Engineer: The target is the aspartate carbamoyltransferase regulatory chain from Archaea.

Target sequence: MAGKEGESMLVRKIEEGTVVDHIPDWKADTVSQVLRLDKLARMQADVSVAILQNVESKTLGRKDVIKIDRWHVDERDADILTLVFPTITVNYISEWKVSKYEARVPDAIEGRVRCPEVLCITNAEREPVVPRFTTLKKDRLLQCQYCDAVLGFDRVPEYVRT

Starting minibinder: QLSIREIARKVVNLLFSSDDEAFRTPSMIIVPLAGGYTYNIRIETLEVISDNEKIVRVILLDDNGEELDSLIVRVRR

Predicted structure:
Amino acid sequence: MAGKEGESMLVRKIEEGTVVDHIPDWKADTVSQVLRLDKLARMQADVSVAILQNVESKTLGRKDVIKIDRWHVDERDADILTLVFPTITVNYISEWKVSKYEARVPDAIEGRVRCPEVLCITNAEREPVVPRFTTLKKDRLLQCQYCDAVLGFDRVPEYVRT
Amino acid sequence: QLSIREIARKVVNLLFSSDDEAFRTPSMIIVPLAGGYTYNIRIETLEVISDNEKIVRVILLDDNGEELDSLIVRVRR
């Protein structure tokens, strides 16, 4: 081959953005779904998202990472991510400075998660009540405040409103 | 709509801007989402020059994982 196709690129630091780090290996698609990153990228032209799969990790062996340029993940969504995947860390970048968000498993979740009970009043076709869950941290369950149905933390992504 | 060069700039910048572990990973599949377009990208490390510099091949893939285009990039951070 005559000549080598080549470019030289200096990496530019992110000024504003989010890094969702320490995602369990091959689970970044689930995180992207919870955050609705495909919708975000369609609606905001200046936002860029990269999903990095199977990255080396000192703590996990392998991990996934999501990097978001020009957008900060809502803290309530960050808390839900950590509830689902306890190893996840959310790092905000503002003015080129990184700060780790100390996510906490929330005591209650409102609006973001549908109740798994089909007959719950929060799933009514007309005038549905906003779903509300109490977090049972030790059991790793959400309990519906209306019908007492339970939902395991591991199944929360199946019921996140899209 | 974006050229391979434009895609490579966005991907390299975002991928390697903040995480040493990503920089040291030899091969990755990346799904960059920008400007209403989704691209499937594979990045392969061809040569590690130092902790802060490597040569990679940025490969644009179709929906079947077949190469559509590629660019060799020397990345410094």

Analyst: All structures and binding outcomes here are computed predictions, with no affinity measurements behind them.

Engineer: What does V73I do in the binder's fourth strand?

Analyst: Predicted binding is about the same, so the starting design remains the current lead. Valine rests against target E7 and M9, while the larger isoleucine keeps only M9. Binder L71 also loses its contact with E7.

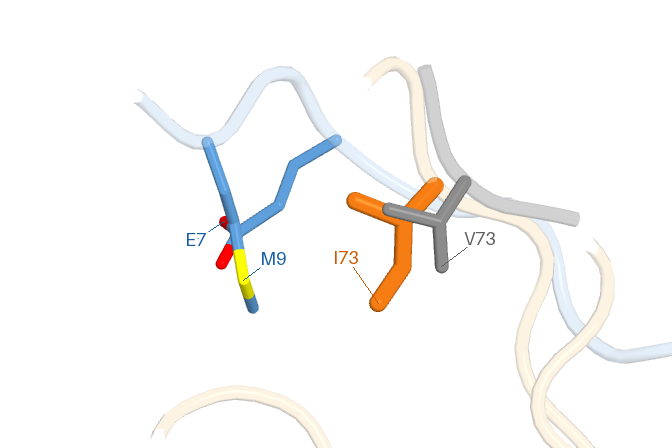
V73I near target E7 and M9, with the old side chain gray, the new one orange and target residues blue. These views use one predicted model apiece and draw its polar contacts as dashes; only those that persist from model to model count as bonds in the text.

Engineer: And G36Y, in a binder loop?

Analyst: The calculation has no preference, and glycine stays. It grazes target A41 and R42, and tyrosine merely brushes A45, so the ring finds little to hold.

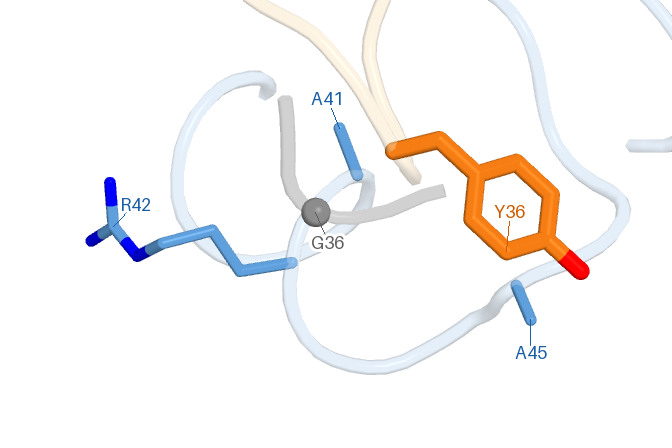
G36Y with target A41, R42 and A45.

Engineer: What about R74Y in the fourth strand, together with R77H at the binder's tail?

Analyst: This mutant ties in silico and is set aside. Position 74 keeps its backbone hydrogen bonds to target E7 and M9 and its contact with S8, while position 77 still meets target V11. Binder S17 gains contact with target K13, but binder L33 loses its backbone bond to target V49.

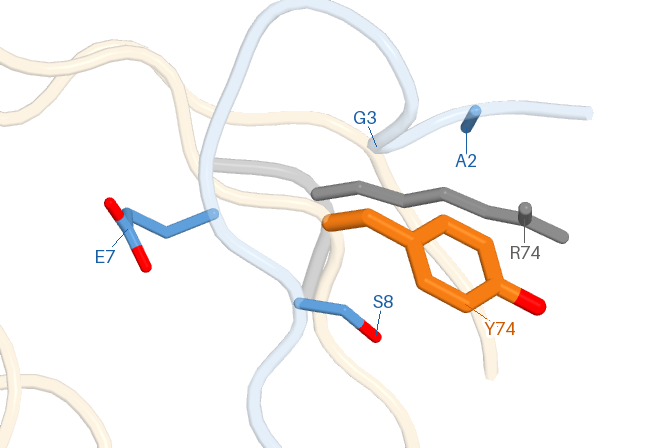
R74Y with target A2, G3, E7 and S8.

Engineer: How does N13D fare in the first helix?

Analyst: It is expected to be a stronger binder and becomes the current lead. Asparagine already lies against target R12 and hydrogen-bonds to its backbone. Aspartate, similar in size but negatively charged, keeps both interactions and adds a salt bridge to that arginine, which probably explains the gain. Binder R9 now touches R12 too.

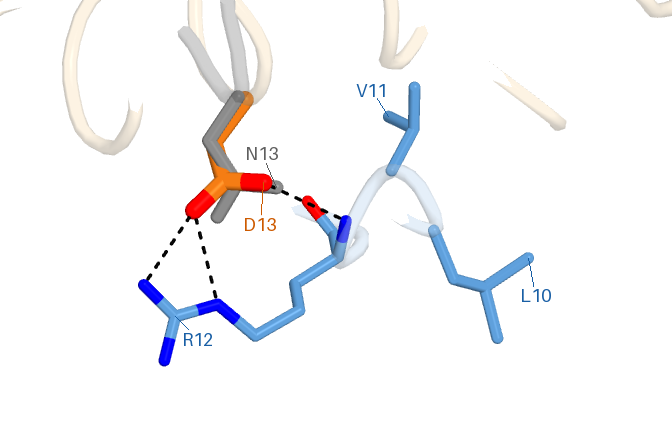
N13D with target L10, V11 and R12.

Engineer: What happens with I30V in the first strand?

Analyst: The calculation favors it, so it joins N13D in the current lead. Isoleucine only skims target A50, I51 and L52, and the smaller valine skims A50 and I51. Such faint contacts do not explain the improvement.

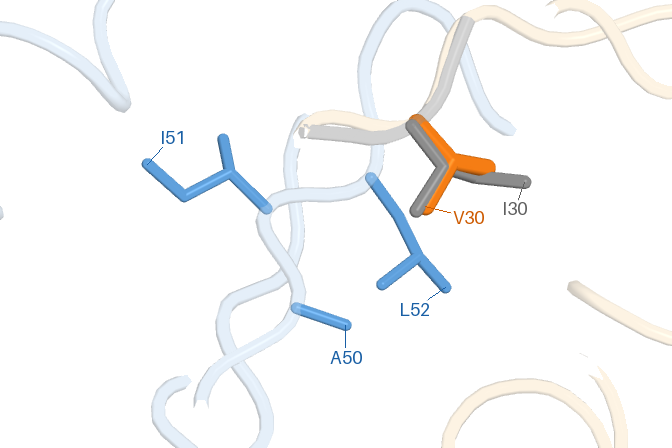
I30V with target A50, I51 and L52.

Engineer: And E21Y in the second helix?

Analyst: That mutant is far less likely to bind, by the model, and is dropped. Glutamate forms a salt bridge with target K63, hydrogen-bonds to the backbone of K58 and lies against E56 and K63. With tyrosine, the binder cannot be placed reliably. A bulky ring may fit this polar site badly, though that is an inference from the old contacts.

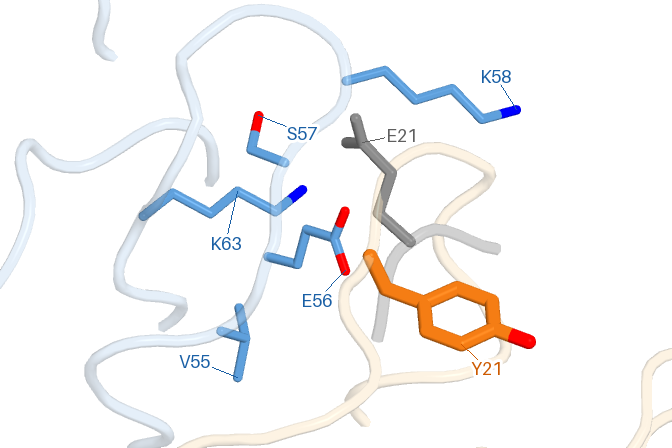
E21Y with target V55, E56, S57, K58 and K63.

Engineer: What does V31W do in the first strand?

Analyst: It is an equally good predicted binder, near enough, and valine stays. Tryptophan preserves the backbone pairing with target I51 and adds packing and a hydrogen bond with Q53. Added contacts evidently need not improve a design.

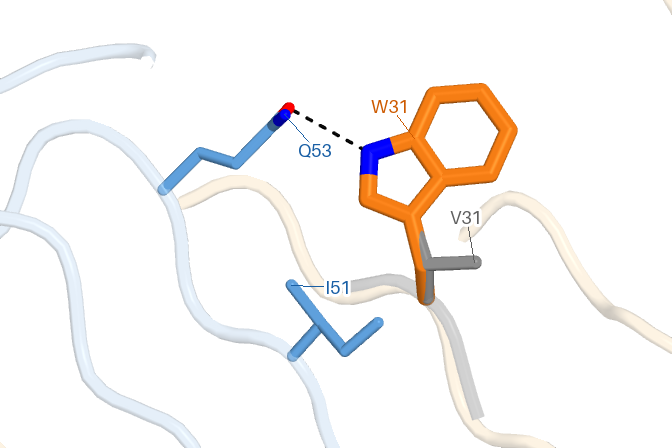
V31W with target I51 and Q53.

Engineer: How about L14Y in the first helix?

Analyst: It underperforms badly in silico, so leucine is kept. Leucine nestles among target S48, A50, K67 and D69, with a backbone hydrogen bond to K67. The tyrosine mutant has no dependable bound arrangement. Its longer, rigid side chain plausibly overfills a space that suits leucine.

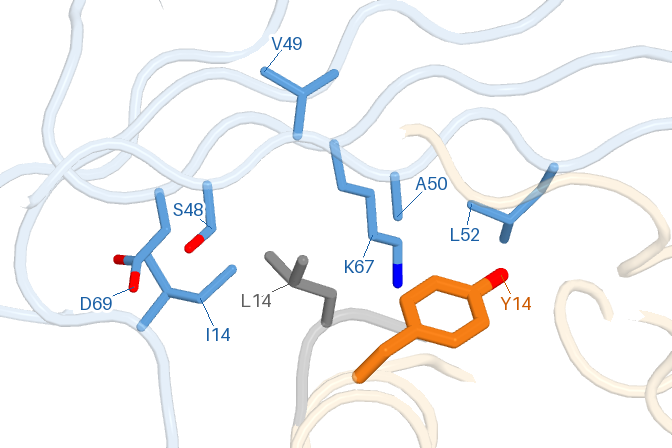
L14Y laid onto the earlier design's pose, with target I14, S48, A50, L52, K67 and D69.

Engineer: What if R74Y is made by itself on the current lead?

Analyst: It is a much poorer predicted binder and is rejected. Arginine pairs through its backbone with target E7 and M9 and touches S8, whereas the mutant's placement is too uncertain to read. Yet the same replacement is tolerated alongside R77H in the starting design. The surrounding sequence may matter, but the contacts do not show how.

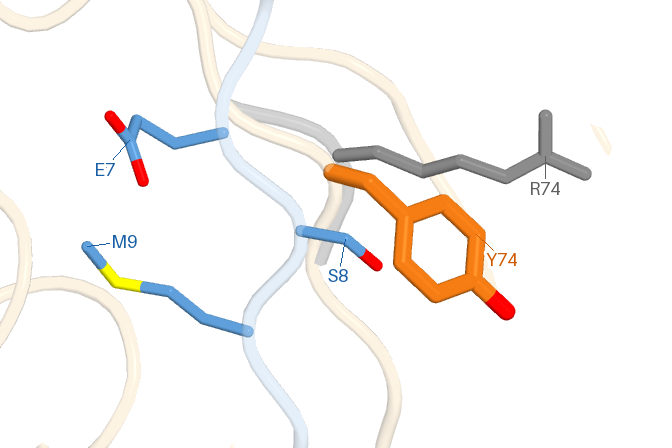
R74Y laid onto the earlier design's pose, with target E7, S8 and M9.

Engineer: And P32L in the first strand?

Analyst: This is expected to be a much stronger binder, and it becomes the current lead. Proline grazes target V49 and A50, and leucine grazes just V49, although neighboring binder V31 now settles against target I51. Direct contact hardly accounts for the gain. Proline restricts the backbone and lacks an amide hydrogen, so removing it may allow a more regular strand.

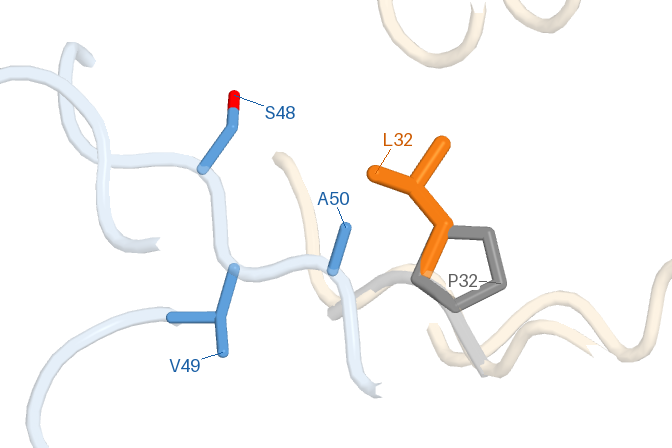
P32L with target S48, V49 and A50.

Engineer: What comes of combining K10I in the first helix with E21D in the second?

Analyst: The pair performs about level in silico, and neither is kept. Isoleucine gives up lysine's hydrogen bond to target S48. The shorter aspartate holds the salt bridge with target K63 but loses the S57 contact and the bond to the K58 backbone. Binder V12 also loses touch with target V11.

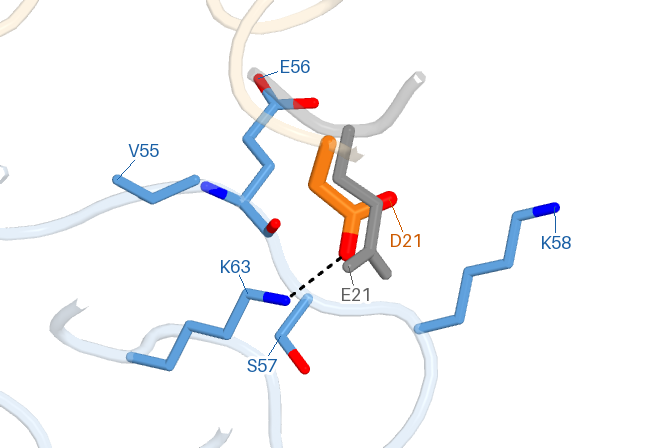
E21D with target V55, E56, S57, K58 and K63.

Engineer: How does R74T compare?

Analyst: It is about as likely to bind, by the model, and arginine remains. Threonine makes the same backbone hydrogen bonds with target E7 and M9, which do not require arginine's charge.

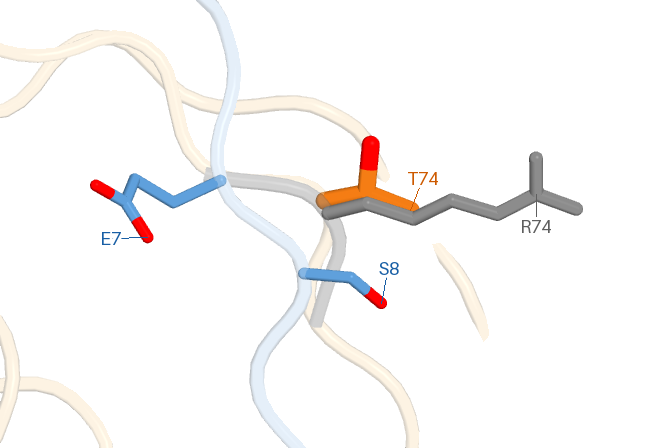
R74T with target E7 and S8.

Engineer: What about L15A in the first helix with I29N in the first strand?

Analyst: This mutant outperforms the current lead in silico, and both replacements are carried forward. Alanine retains leucine's contact with target L52 and its backbone bond to K67. Asparagine keeps the backbone pairing with target Q53 and now also rests against it.

Elsewhere, binder S17 gains packing against target I14 and a hydrogen bond to its backbone, and binder V30 reaches target L52, while binder V12 loses contact with target V11. The smaller alanine might let the surfaces settle closer, but neither replacement can be credited alone.

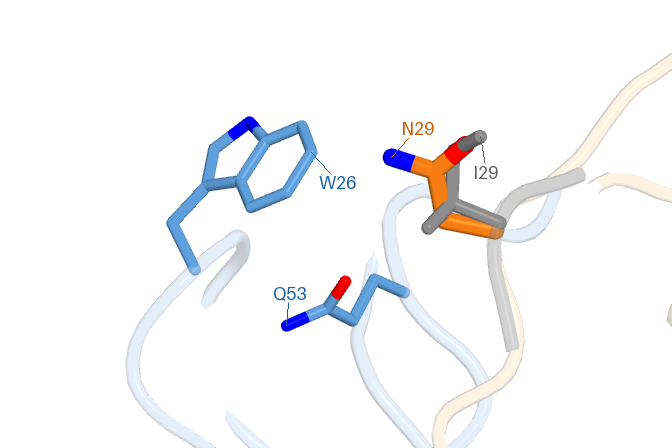
I29N with target W26 and Q53.

Engineer: And L33Y, farther along the first strand?

Analyst: The calculation rates it about even, so leucine stays. Both residues touch target L37 and V49 and pair with the V49 backbone. Tyrosine also reaches target D38, A41 and I51, so there appears to be room for a ring, without a clear reward.

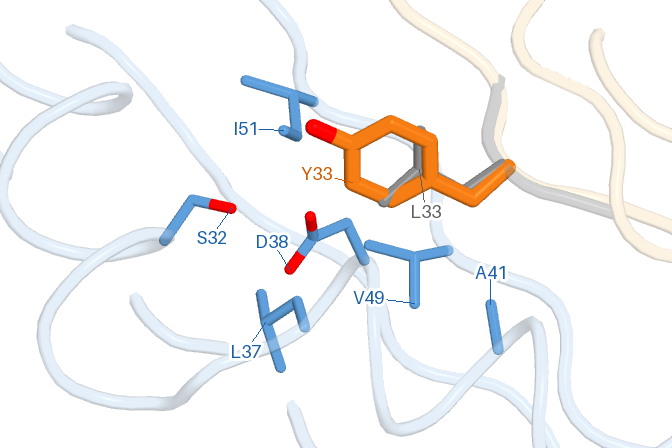
L33Y with target L37, D38, A41, V49 and I51.

Engineer: What does E21Q do?

Analyst: Expected binding strength is essentially unchanged, and glutamate is retained. Glutamine keeps the bond to the target K58 backbone and trades the K63 salt bridge for a hydrogen bond, losing the packing against S57 and K63. Binder D19 gains packing against target K67. Since aspartate and glutamine are tolerated and tyrosine is not, modest size and polarity seem to matter more than charge.

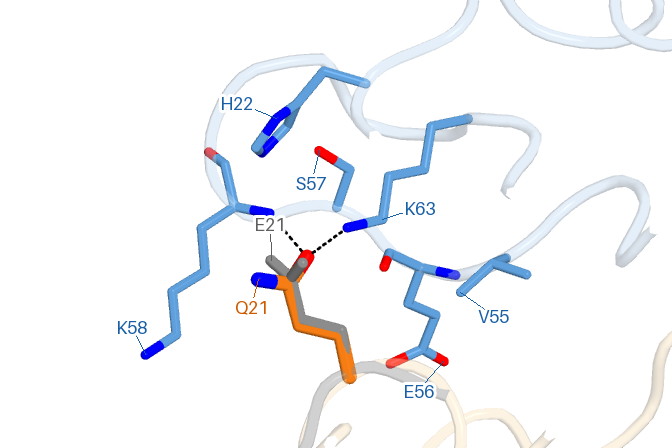
E21Q with target E56, S57, K58 and K63.

Engineer: How about D19N in the loop between the helices, plus I72V in the fourth strand?

Analyst: Together they make a comparable predicted binder, and the current lead stands. Asparagine loses the salt bridge to target K67 and only brushes that residue and target D21, K63 and V65. Valine preserves the backbone pairing with target E7.

Binder S17 gains a backbone bond to target K67, which may partly compensate. Binder E21 loses contact with target S57 and sits near the like-charged target D21, and binder M28 parts from target L52.

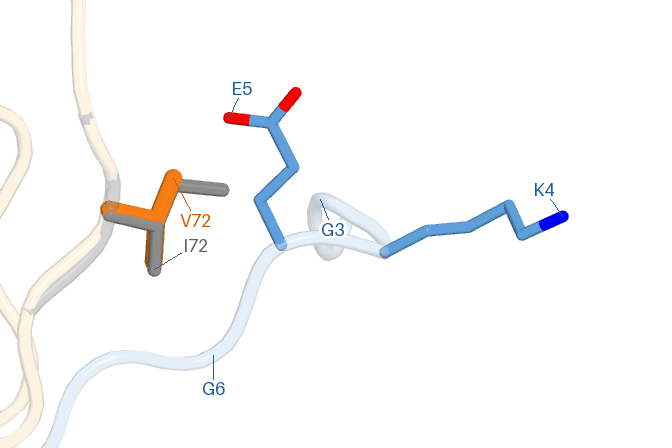
I72V with target G3, K4, E5 and G6.

Engineer: What happens with V31Q?

Analyst: It is neither favored nor disfavored by the calculation, and is not adopted. Glutamine lies against target I51 and pairs with its backbone, as valine does. Binder D19 gains packing with target K67, while binder N29 loses it with target Q53. With tryptophan also tolerated, position 31 seems to work mainly through its backbone.

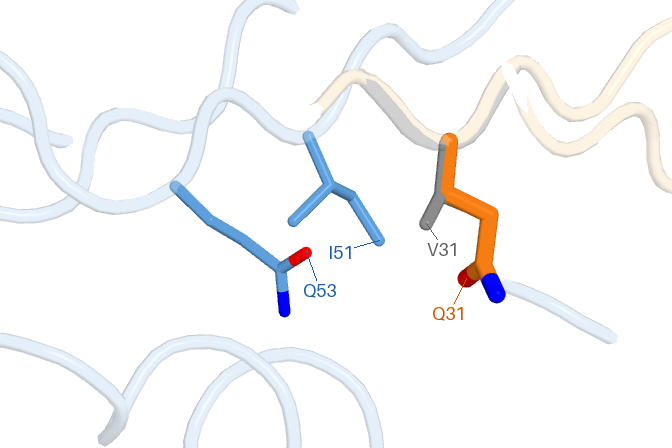
V31Q with target I51 and Q53.

Engineer: And P26R, in the loop before the first strand?

Analyst: It roughly matches the current lead in silico, so proline stays. Proline just skims target E56, and arginine finds no lasting partner.

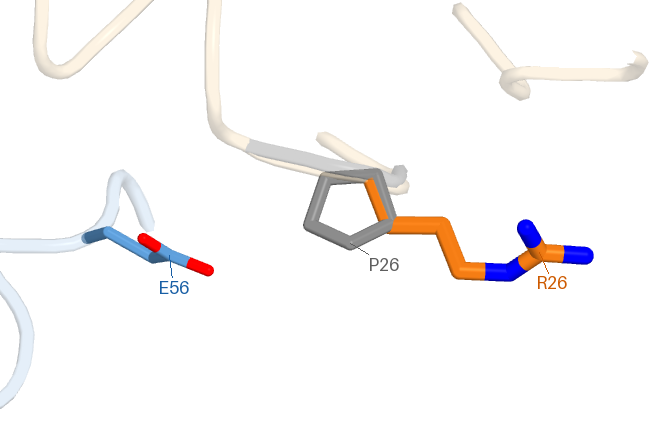
P26R with target E56.

Engineer: What about R74L?

Analyst: The model finds it about equally likely to bind, and the current lead is unchanged. Leucine keeps the backbone bonds to target E7 and M9 and the contact with S8. Like threonine, it suggests that arginine is dispensable here.

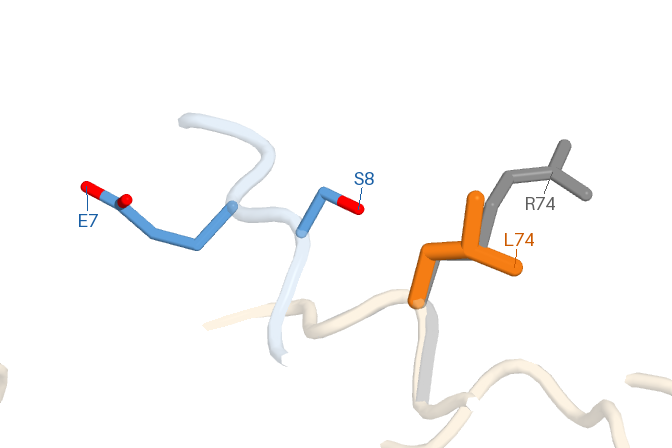
R74L with target E7 and S8.

Engineer: Which design is best overall?

Analyst: The one carrying N13D, L15A, I29N, I30V and P32L. It is a far better predicted binder than the start, with a confidently modelled interface.

Its sequence: QLSIREIARKVVDLAFSSDDEAFRTPSMNVVLLAGGYTYNIRIETLEVISDNEKIVRVILLDDNGEELDSLIVRVRR

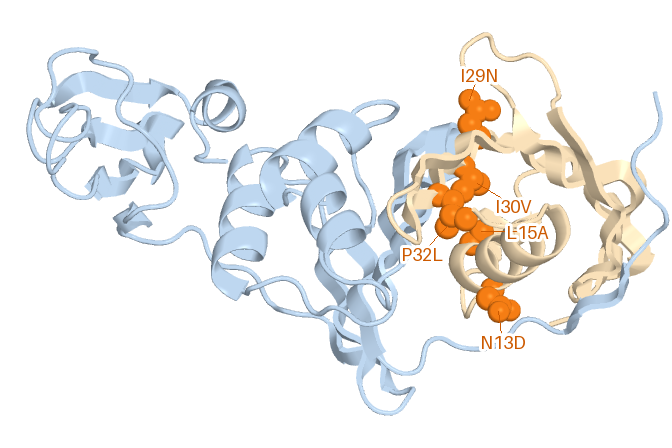
The final complex, with the target pale blue, the binder pale orange and side chains that differ from the start as orange spheres.

Engineer: So what does this target want from a binder?

Analyst: The predictions favor backbone pairing along two stretches. Binder positions 29, 31 and 33 pair with target Q53, I51 and V49, and binder positions 72, 74 and 76 pair with target E7, M9 and V11. In the first stretch, they strongly prefer leucine to proline at 32, and prefer valine to isoleucine at 30. Asparagine at 29 is favored jointly with alanine at 15.

On the binder's helices, they favor aspartate at 13 facing target R12, leucine at 14 against target S48 and A50, and an acid or glutamine at 21 beside target K63. They argue against tyrosine at binder positions 14 and 21, and mark it as risky at 74. Large rings at 31, 33 and 36 are tolerated but bring no predicted gain.